User: Which surface of the target does this antibody Fv cover? The target is small ribosomal subunit protein bS16, from the Terrabacteria group.

Target: MIKLRLRRMGAKKQPHYRIVAAEARSPRDGRFIEVVGYYNPKTNPATVKVNAERAKYWLDHGAQPTETVRTLLVRTGVLPGRVNGAPAPAEESPAETSTTEESATEE

Starting design: VH: QVQLVQSGAELKKPGSSVKVSCKASGYSITGQAINWVKQAPGQGLEWIGRINELFDEIHYNQDFKDKATLTVDKSTNTAYMELSSLRSEDTAVYYCARRGKYGTGDWGQGTLVTVSS VL: DIQMTQSPSTLSASVGDRVTITCKASENIYKLLSWYQQKPGKAPKLLIYGASNLHTGVPSRFSGSGSGTDFTLTISSLQPDDFATYYCGQELGGRLTFGQGTKVEVK

Structure prediction before any mutation:
């Protein structure tokens, strides 16, 4: 089973995280399959960057985000949130989320 | 519609450098992993490296870490690869390619770099 | 880096033949294996992603299989448009490596 989870990469008192696809049996800070994002909780506001296309690829193929990663994916617009038991309206993350639009924006 | 358009062919002398451009349209390059690939005449595909502007990360094939430099210019939506200290074995077609949702599926048309004295 | 070994290097075939190309990874790459087709003077074209999924617009005579280290591309009934060179490529850890290629040529 593949998970989307945080992988610590900073010093003990200066935590930075990568959001990674990894096998569930892999150690938290061990081997991983792919980096799909970055999380720095120490900035104000906290910095979250996600490659939306790669995160969605893994989600579509059955990867399970941890609770924390799910929150980050909702914050960045990769996953819909919950509002009173229903999916929240789609809110765009800042333009820096770099989602490739495959929409009919071409005429 | 996603497109990657590369700069034109280059004829260079040994010892010089070349900078190949890869302009993206139909998406923002800042969120994308852009791969660069070499194909020498009659040869297979060889990965040079990858740049992901979103994460400020650059990864090189070890064979190219002293040869290639990858950059992105967000204002022009363009990725660049610079090859230094050109030699005859650097003669090749060079591709840029975007790693999208399903993998590396969007390729530029290629840029022929010819190195001769 | 992970080495990818393709077999055969060259394959002579006729229209209508069943063609099988294999690719072996030097370590477990899960299903992070793509197949590409390339014709002279053209950029590679993605055929198969995730070992077995057809990319948009690719004819159903193409199929892929495998996981772990051993992968196969099959063309069920070769067509004139299929004479080309085929590459496997893997992207584990975001590092793209290719097999050496298999040229499928007219018998």
């Amino acid at each position: 089973m593949i998970k989307l989870r945080l992988r610590r990469m900073g010093a003990k008192k200066q935590p930075h995280y990568r959001i990674v696809a990894a096998e569930a049996r892999s150690p938290r800070d061990g081997r991983f399959i792919e980096v799909v994002g970055y999380y720095n909780p120490k900035t104000n506001p906290a910095t979250v960057k996600v490659n939306a296309e790669r995160a969605k690829y893994w989600l579509d193929h059955g990867a399970q985000p941890t609770e924390t990663v799910r929150t980050l994916l909702v914050r960045t617009g990769v996953l819909p949130g919950r509002v009173n038991g229903a999916p929240a309206p789609a809110e765009e993350s800042p333009a820096e989320t770099s989602t490739t639009e495959e929409s009919a924006t071409e005429e | 519609q996603v497109q990657l358009v590369q700069s034109g062919a280059e004829l260079k002398k040994p010892g010089s450098s070349v900078k190949v451009s890869c302009k993206a349209s139909g998406y923002s390059i800042t969120g994308q992993a852009i791969n660069w690939v070499k194909q020498a005449p009659g040869q297979g595909l060889e990965w040079i490296g990858r740049i992901n502007e979103l994460f400020d990360e650059i990864h090189y094939n070890q064979d190219f870490k002293d040869k290639a430099t990858l950059t992105v210019d967000k204002s022009t939506n363009t990725a660049y690869m610079e090859l230094s200290s050109l030699r005859s074995e650097d003669t090749a077609v060079y591709y840029c390619a975007r790693r999208g949702k399903y993998g590396t599926g969007d390729w530029g048309q290629g840029t022929l770099v010819t190195v001769s004295s | 880096d992970i080495q990818m070994t393709q077999s055969p290097s060259t394959l002579s075939a006729s229209v209508g033949d069943r063609v099988t190309i294999t690719c072996k990874a030097s370590e477990n790459i899960y299903k992070l294996l793509s197949w590409y087709q390339q014709k002279p003077g053209k950029a590679p074209k993605l055929l198969i992603y995730g070992a077995s999924n057809l990319h948009t617009g690719v004819p159903s005579r193409f199929s892929g299989s495998g996981s772990g280290t051993d992968f196969t591309l099959t063309i069920s009934s070769l067509q004139p448009d299929d004479f080309a060179t085929y590459y496997c490529g893997q992207e584990l850890g975001g590092r793209l490596t290719f097999g050496q290629g298999t040229k499928v040529e007219v018998k």

Advisor: It covers a helix bearing charged and aromatic side chains, along with the neighbouring strands and loops. Every structure and outcome here reflects a prediction model's picture of the interface, not a laboratory measurement. H: and L: mark the binder's heavy and light chains, target residues have no prefix, and numbering is sequential along each chain. Each variant is compared with the baseline, the best design so far.

User: H:G100, in CDR-H3, only grazes E53 and R54 on the helix. How would you categorise H:G100Y?

Advisor: As affinity-reducing, in the prediction. The binder adopts a different pose, where the tyrosine finds no lasting contact. The loop may need glycine's small size or flexibility to sit against the helix, and the glycine stays.

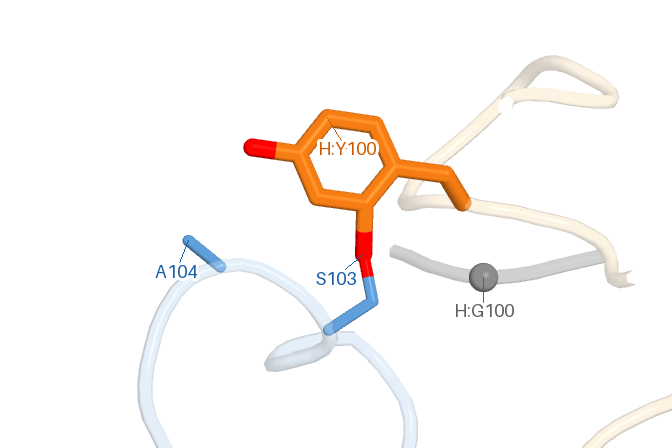
H:G100Y near S103 and A104, with the old binder laid onto the new pose, the old side chain gray, the new one orange and target residues blue. These views use one predicted model apiece and draw its polar contacts as dashes; a bond that most other predictions lack is treated as absent in the text.

User: H:K101 lies against E53, K56 and Y57, forms a salt bridge with D60, and has a backbone hydrogen bond to R54. Does H:K101I give the target a stronger partner?

Advisor: No, a far weaker one is predicted, so the baseline stands. The model cannot place this variant reliably. Isoleucine is short, branched and nonpolar, so it probably cannot stretch along the helix, and it has no polar tip for D60.

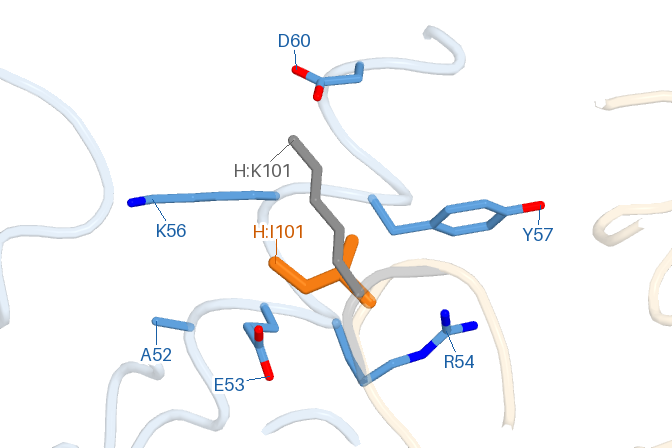
H:K101I laid onto the earlier pose, beside E53, R54, K56, Y57 and D60.

User: L:G93, in CDR-L3, hydrogen-bonds to I33, backbone to backbone. If the baseline acquires L:G93S, which way does binding move?

Advisor: Upward, the model predicts. Serine keeps that bond and adds one to the backbone of F32, which may steady the loop. Elsewhere, H:Q32 and H:L54 gain contact with N51, and H:K101 gains a backbone hydrogen bond to E53. This variant becomes the baseline.

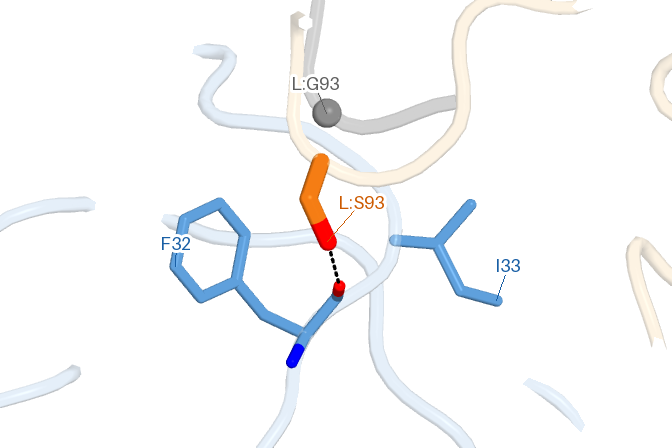
L:G93S beside F32 and I33.

User: H:Y102 only brushes R54 and Y57. Should I prioritize H:Y102H when choosing binders to make?

Advisor: No, predicted binding falls sharply, and the tyrosine stays. No dependable pose emerges. Such light contacts do not explain so large a loss, though the tyrosine might support the shape of CDR-H3.

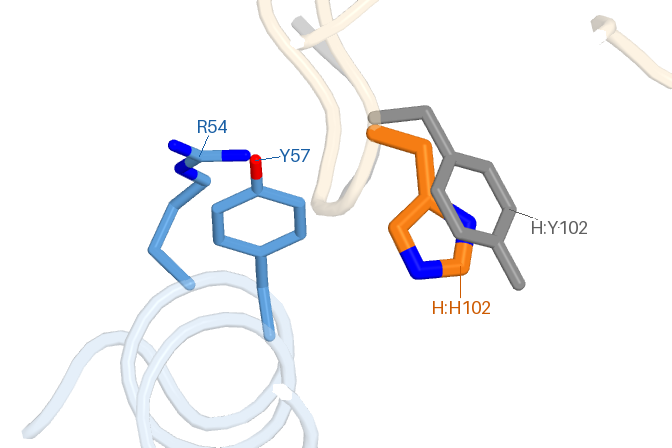
H:Y102H laid onto the earlier pose, near R54 and Y57.

User: H:R99 rests against E34 and forms a salt bridge with it, but sits near the positive R54. How does predicted affinity change with H:R99E?

Advisor: It holds steady, and the baseline is unchanged. The salt bridge disappears, and glutamate now has its own like-charged neighbour in E34. H:F55 gains contact with N51, while L:Y49 loses contact with Y57. With opposite target charges so close together, perhaps neither charge suits this position fully.

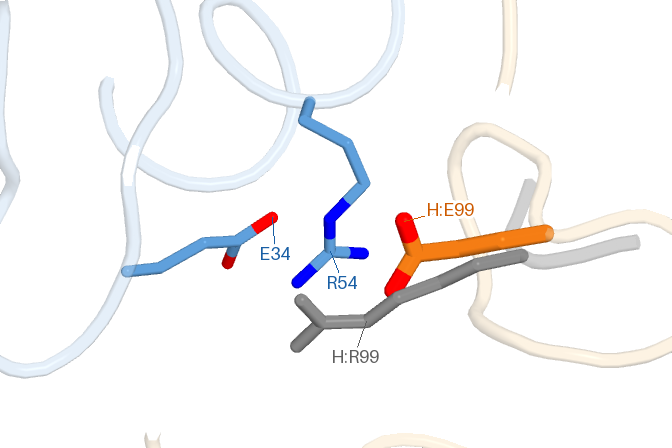
H:R99E with E34 and R54.

User: Back at H:Y102, with its faint contact with R54 and Y57, does H:Y102Q improve or worsen binding?

Advisor: It worsens predicted binding and is not kept. The pose changes, and glutamine makes no consistent target contact. Since histidine also fares badly, the larger aromatic ring may have a structural role that the target contacts do not reveal.

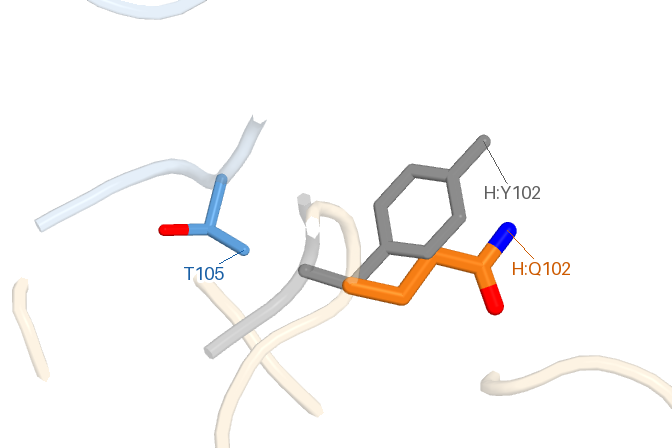
H:Y102Q near T105, with the old binder laid onto the new pose.

User: H:R99 still pairs with E34, close to R54. Is H:R99Y affinity-enhancing, affinity-reducing or affinity-neutral?

Advisor: Strongly affinity-enhancing, as modelled, and it joins the baseline. Tyrosine lies against both E34 and R54 and hydrogen-bonds to each, although the salt bridge from L:E27 to R31 is lost. An uncharged ring with a hydroxyl that can donate and accept hydrogen bonds probably suits this mixed pair, whereas arginine and glutamate each repel one member.

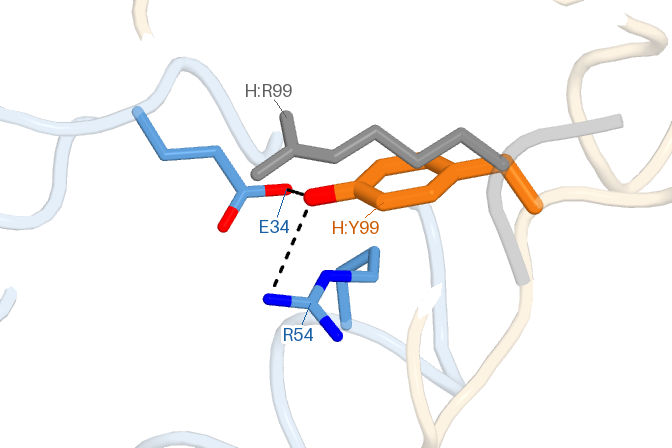
H:R99Y with E34 and R54.

User: H:R98 forms a salt bridge with E53. H:K101 forms one with D60, touches E53, K56 and Y57, and has backbone hydrogen bonds to E53 and R54. Do H:R98K and H:K101Y together make a stronger partner?

Advisor: Yes, a stronger one is predicted, and both are carried forward. H:K98 retains the bridge to E53. H:Y101 preserves the backbone bonds and packing, and replaces the D60 salt bridge with a hydrogen bond and close contact. Unlike isoleucine, tyrosine offers reach and a polar tip, which may suit the helix. Neither substitution appears alone, however, so neither can take the credit.

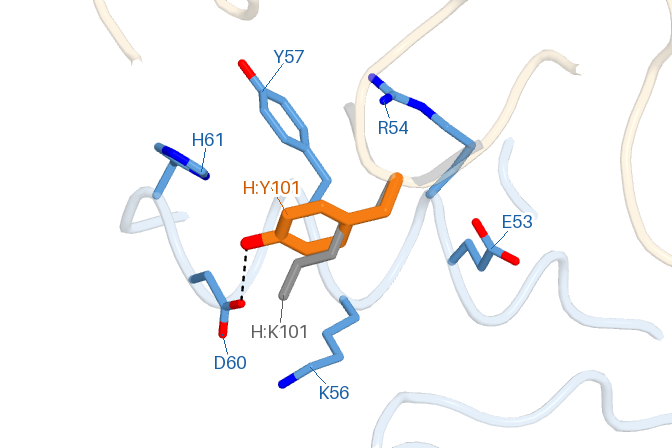
H:K101Y beside E53, R54, K56, Y57, D60 and H61.

User: In CDR-H1, H:G31 grazes N51, while H:Q32 hydrogen-bonds to N51 and leans on E53. Where would binding go with H:G31S plus H:Q32S?

Advisor: Probably nowhere, as the prediction stays flat, and neither is adopted. Both serines merely skim N51. The glutamine's contacts seem dispensable, unless one substitution offsets the other.

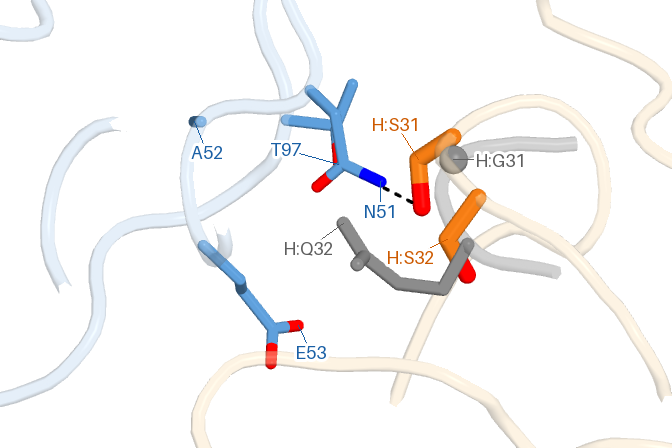
H:G31S and H:Q32S near N51, A52 and E53.

User: In the current baseline, L:S93 shows just its backbone bond with I33. Does L:S93Q deserve priority?

Advisor: Not particularly, since predicted binding is unchanged, and serine stays. Glutamine keeps the I33 bond, lies against F32 and hydrogen-bonds to its backbone, while H:E57 gains a salt bridge with R18. Extra contacts need not help, perhaps because fixing a flexible polar side chain in place has a cost.

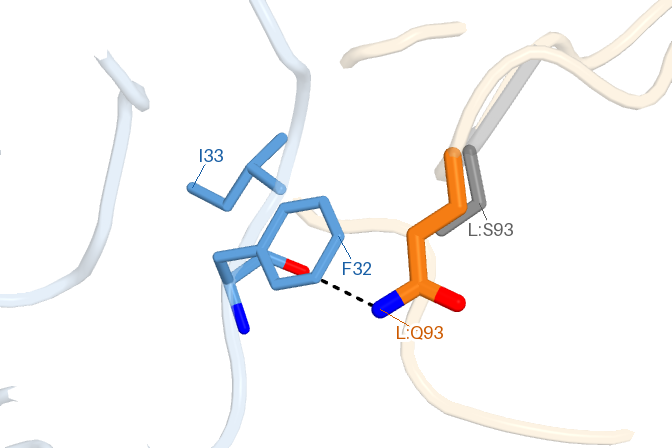
L:S93Q beside F32 and I33.

User: What happens to predicted affinity with L:S93G, which returns that I33-bonded serine to glycine?

Advisor: It holds steady, so the baseline keeps serine. Glycine makes only glancing contact with I33. The earlier advantage of serine does not reappear, possibly because the remodelled CDR-H3 now makes this position less important.

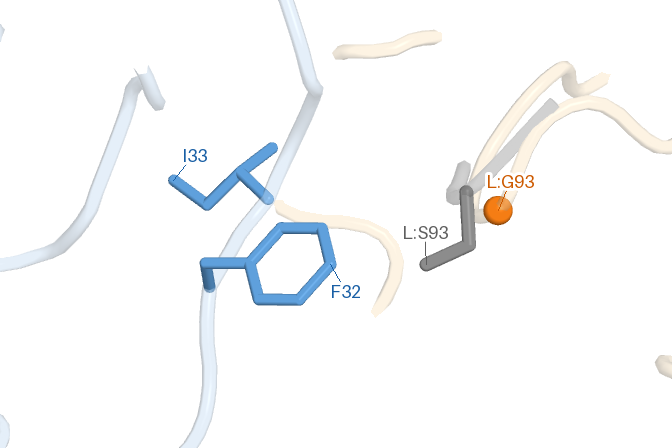
L:S93G beside F32 and I33.

User: L:L32, in CDR-L1, nestles against I33 and W58. Is binding better or worse with L:L32D?

Advisor: Much worse, by prediction, and leucine is retained. The model finds no convincing placement for the binder. Aspartate would bring a charge against a hydrophobic patch, probably sacrificing the packing while paying to shed its water.

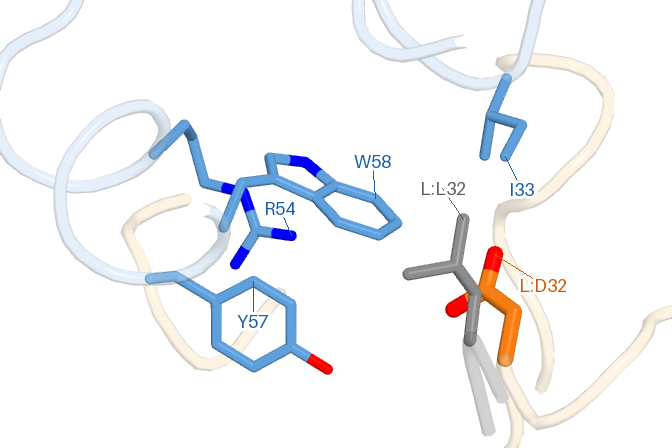
L:L32D laid onto the earlier pose, near I33, R54, Y57 and W58.

User: H:F55, in CDR-H2, covers V35, V36, G37 and K49 on the strands. Which category fits H:F55L?

Advisor: Affinity-neutral in the model, leaving the baseline as it is. Leucine reaches only G37. H:L54 gains contact with V50 and H:E57 pairs with R18, while L:N53 loses its hydrogen bond to the target's H61. A smaller hydrophobic residue seems tolerated, perhaps because its neighbours compensate.

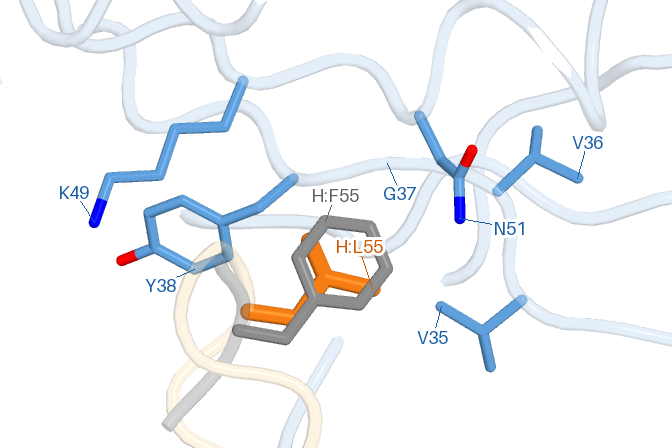
H:F55L beside V35, V36, G37 and K49.

User: L:L92 sits against I33. Would L:L92I give the target a stronger partner?

Advisor: No, an equivalent one is expected, so leucine stays. Isoleucine touches I33 too, which suggests that this hydrophobic contact tolerates either branching pattern.

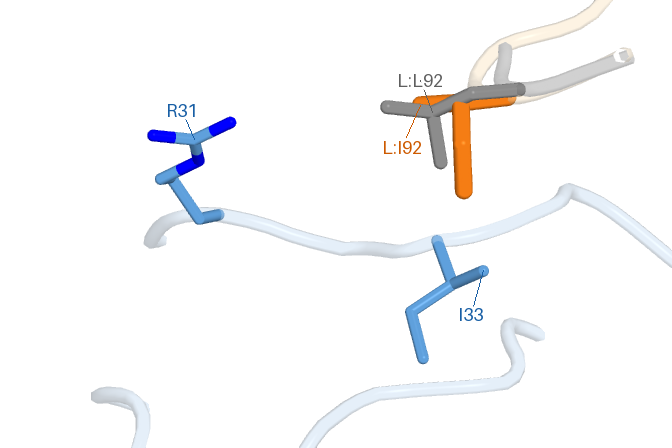
L:L92I near R31 and I33.

User: H:G31 hardly reaches N51. If the baseline takes on H:G31Q, which direction does binding move?

Advisor: Predicted binding stays level, and glycine remains. Glutamine only brushes V50 and N51, and the bridge from H:E57 to R18 appears again. This position probably lies too near the rim of the interface to matter much.

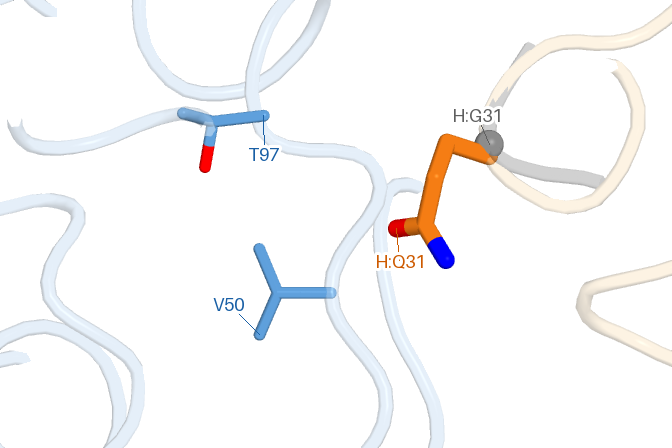
H:G31Q near V50 and T97.

User: L:N28, in CDR-L1, lightly touches E23 and R31. Should I prioritize L:N28Q?

Advisor: There is no particular reason to, as computed binding is about the same, and it is not kept. Glutamine just grazes E23, so the longer amide apparently finds no useful partner.

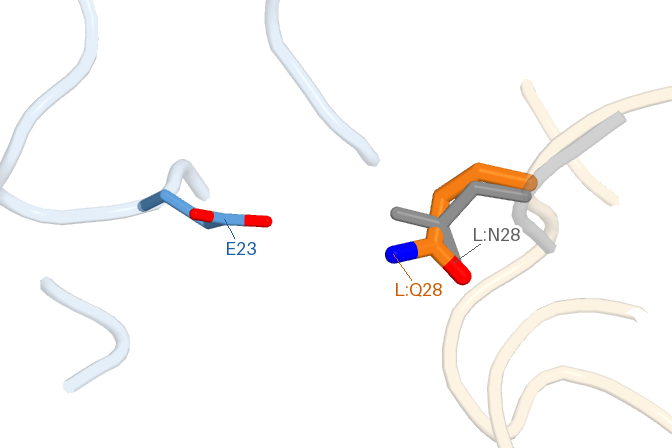
L:N28Q near E23.

User: Which design is best overall, and what does this target want from a binder?

Advisor: The best carries H:R98K, H:R99Y, H:K101Y and L:G93S. It is predicted to bind far better than the starting design, and its interface is modelled with confidence.

Final design: VH: QVQLVQSGAELKKPGSSVKVSCKASGYSITGQAINWVKQAPGQGLEWIGRINELFDEIHYNQDFKDKATLTVDKSTNTAYMELSSLRSEDTAVYYCAKYGYYGTGDWGQGTLVTVSS VL: DIQMTQSPSTLSASVGDRVTITCKASENIYKLLSWYQQKPGKAPKLLIYGASNLHTGVPSRFSGSGSGTDFTLTISSLQPDDFATYYCGQELSGRLTFGQGTKVEVK

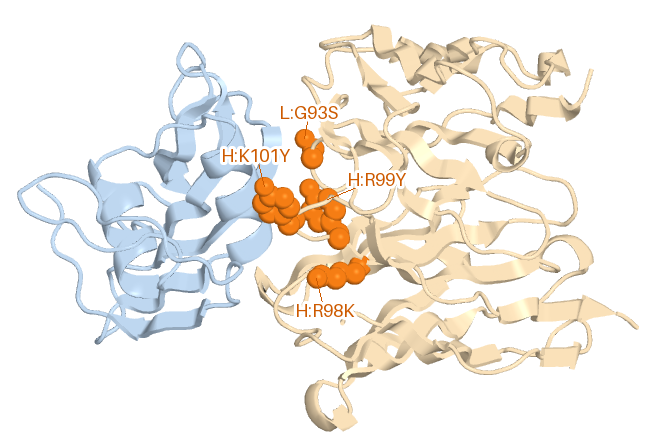
The whole final complex, with the target pale blue, the binder pale orange and the side chains that differ from the start as orange spheres.

The predictions favor a CDR-H3 fitted closely to the helix and the adjacent E34. The clearest preference is H:Y99, whose neutral, hydrogen-bonding ring engages E34 and R54 together. Around it, they favor the combination of a positive H:K98 facing E53 and a long, polar-tipped H:Y101 reaching D60. They also favor keeping H:G100 and H:Y102, even though both start with little target contact.

On the light chain, the predictions favor hydrophobic L:L32 against I33 and W58, with leucine or isoleucine at L:92. Serine at L:93 helps before CDR-H3 changes, but afterwards glycine and glutamine do about as well. The substitutions at H:31, H:32, H:55 and L:28 make little difference.

The changes to avoid, as modelled, are a bulky ring at H:100, a short, branched nonpolar side chain at H:101, histidine or glutamine at H:102, and a negative charge at L:32.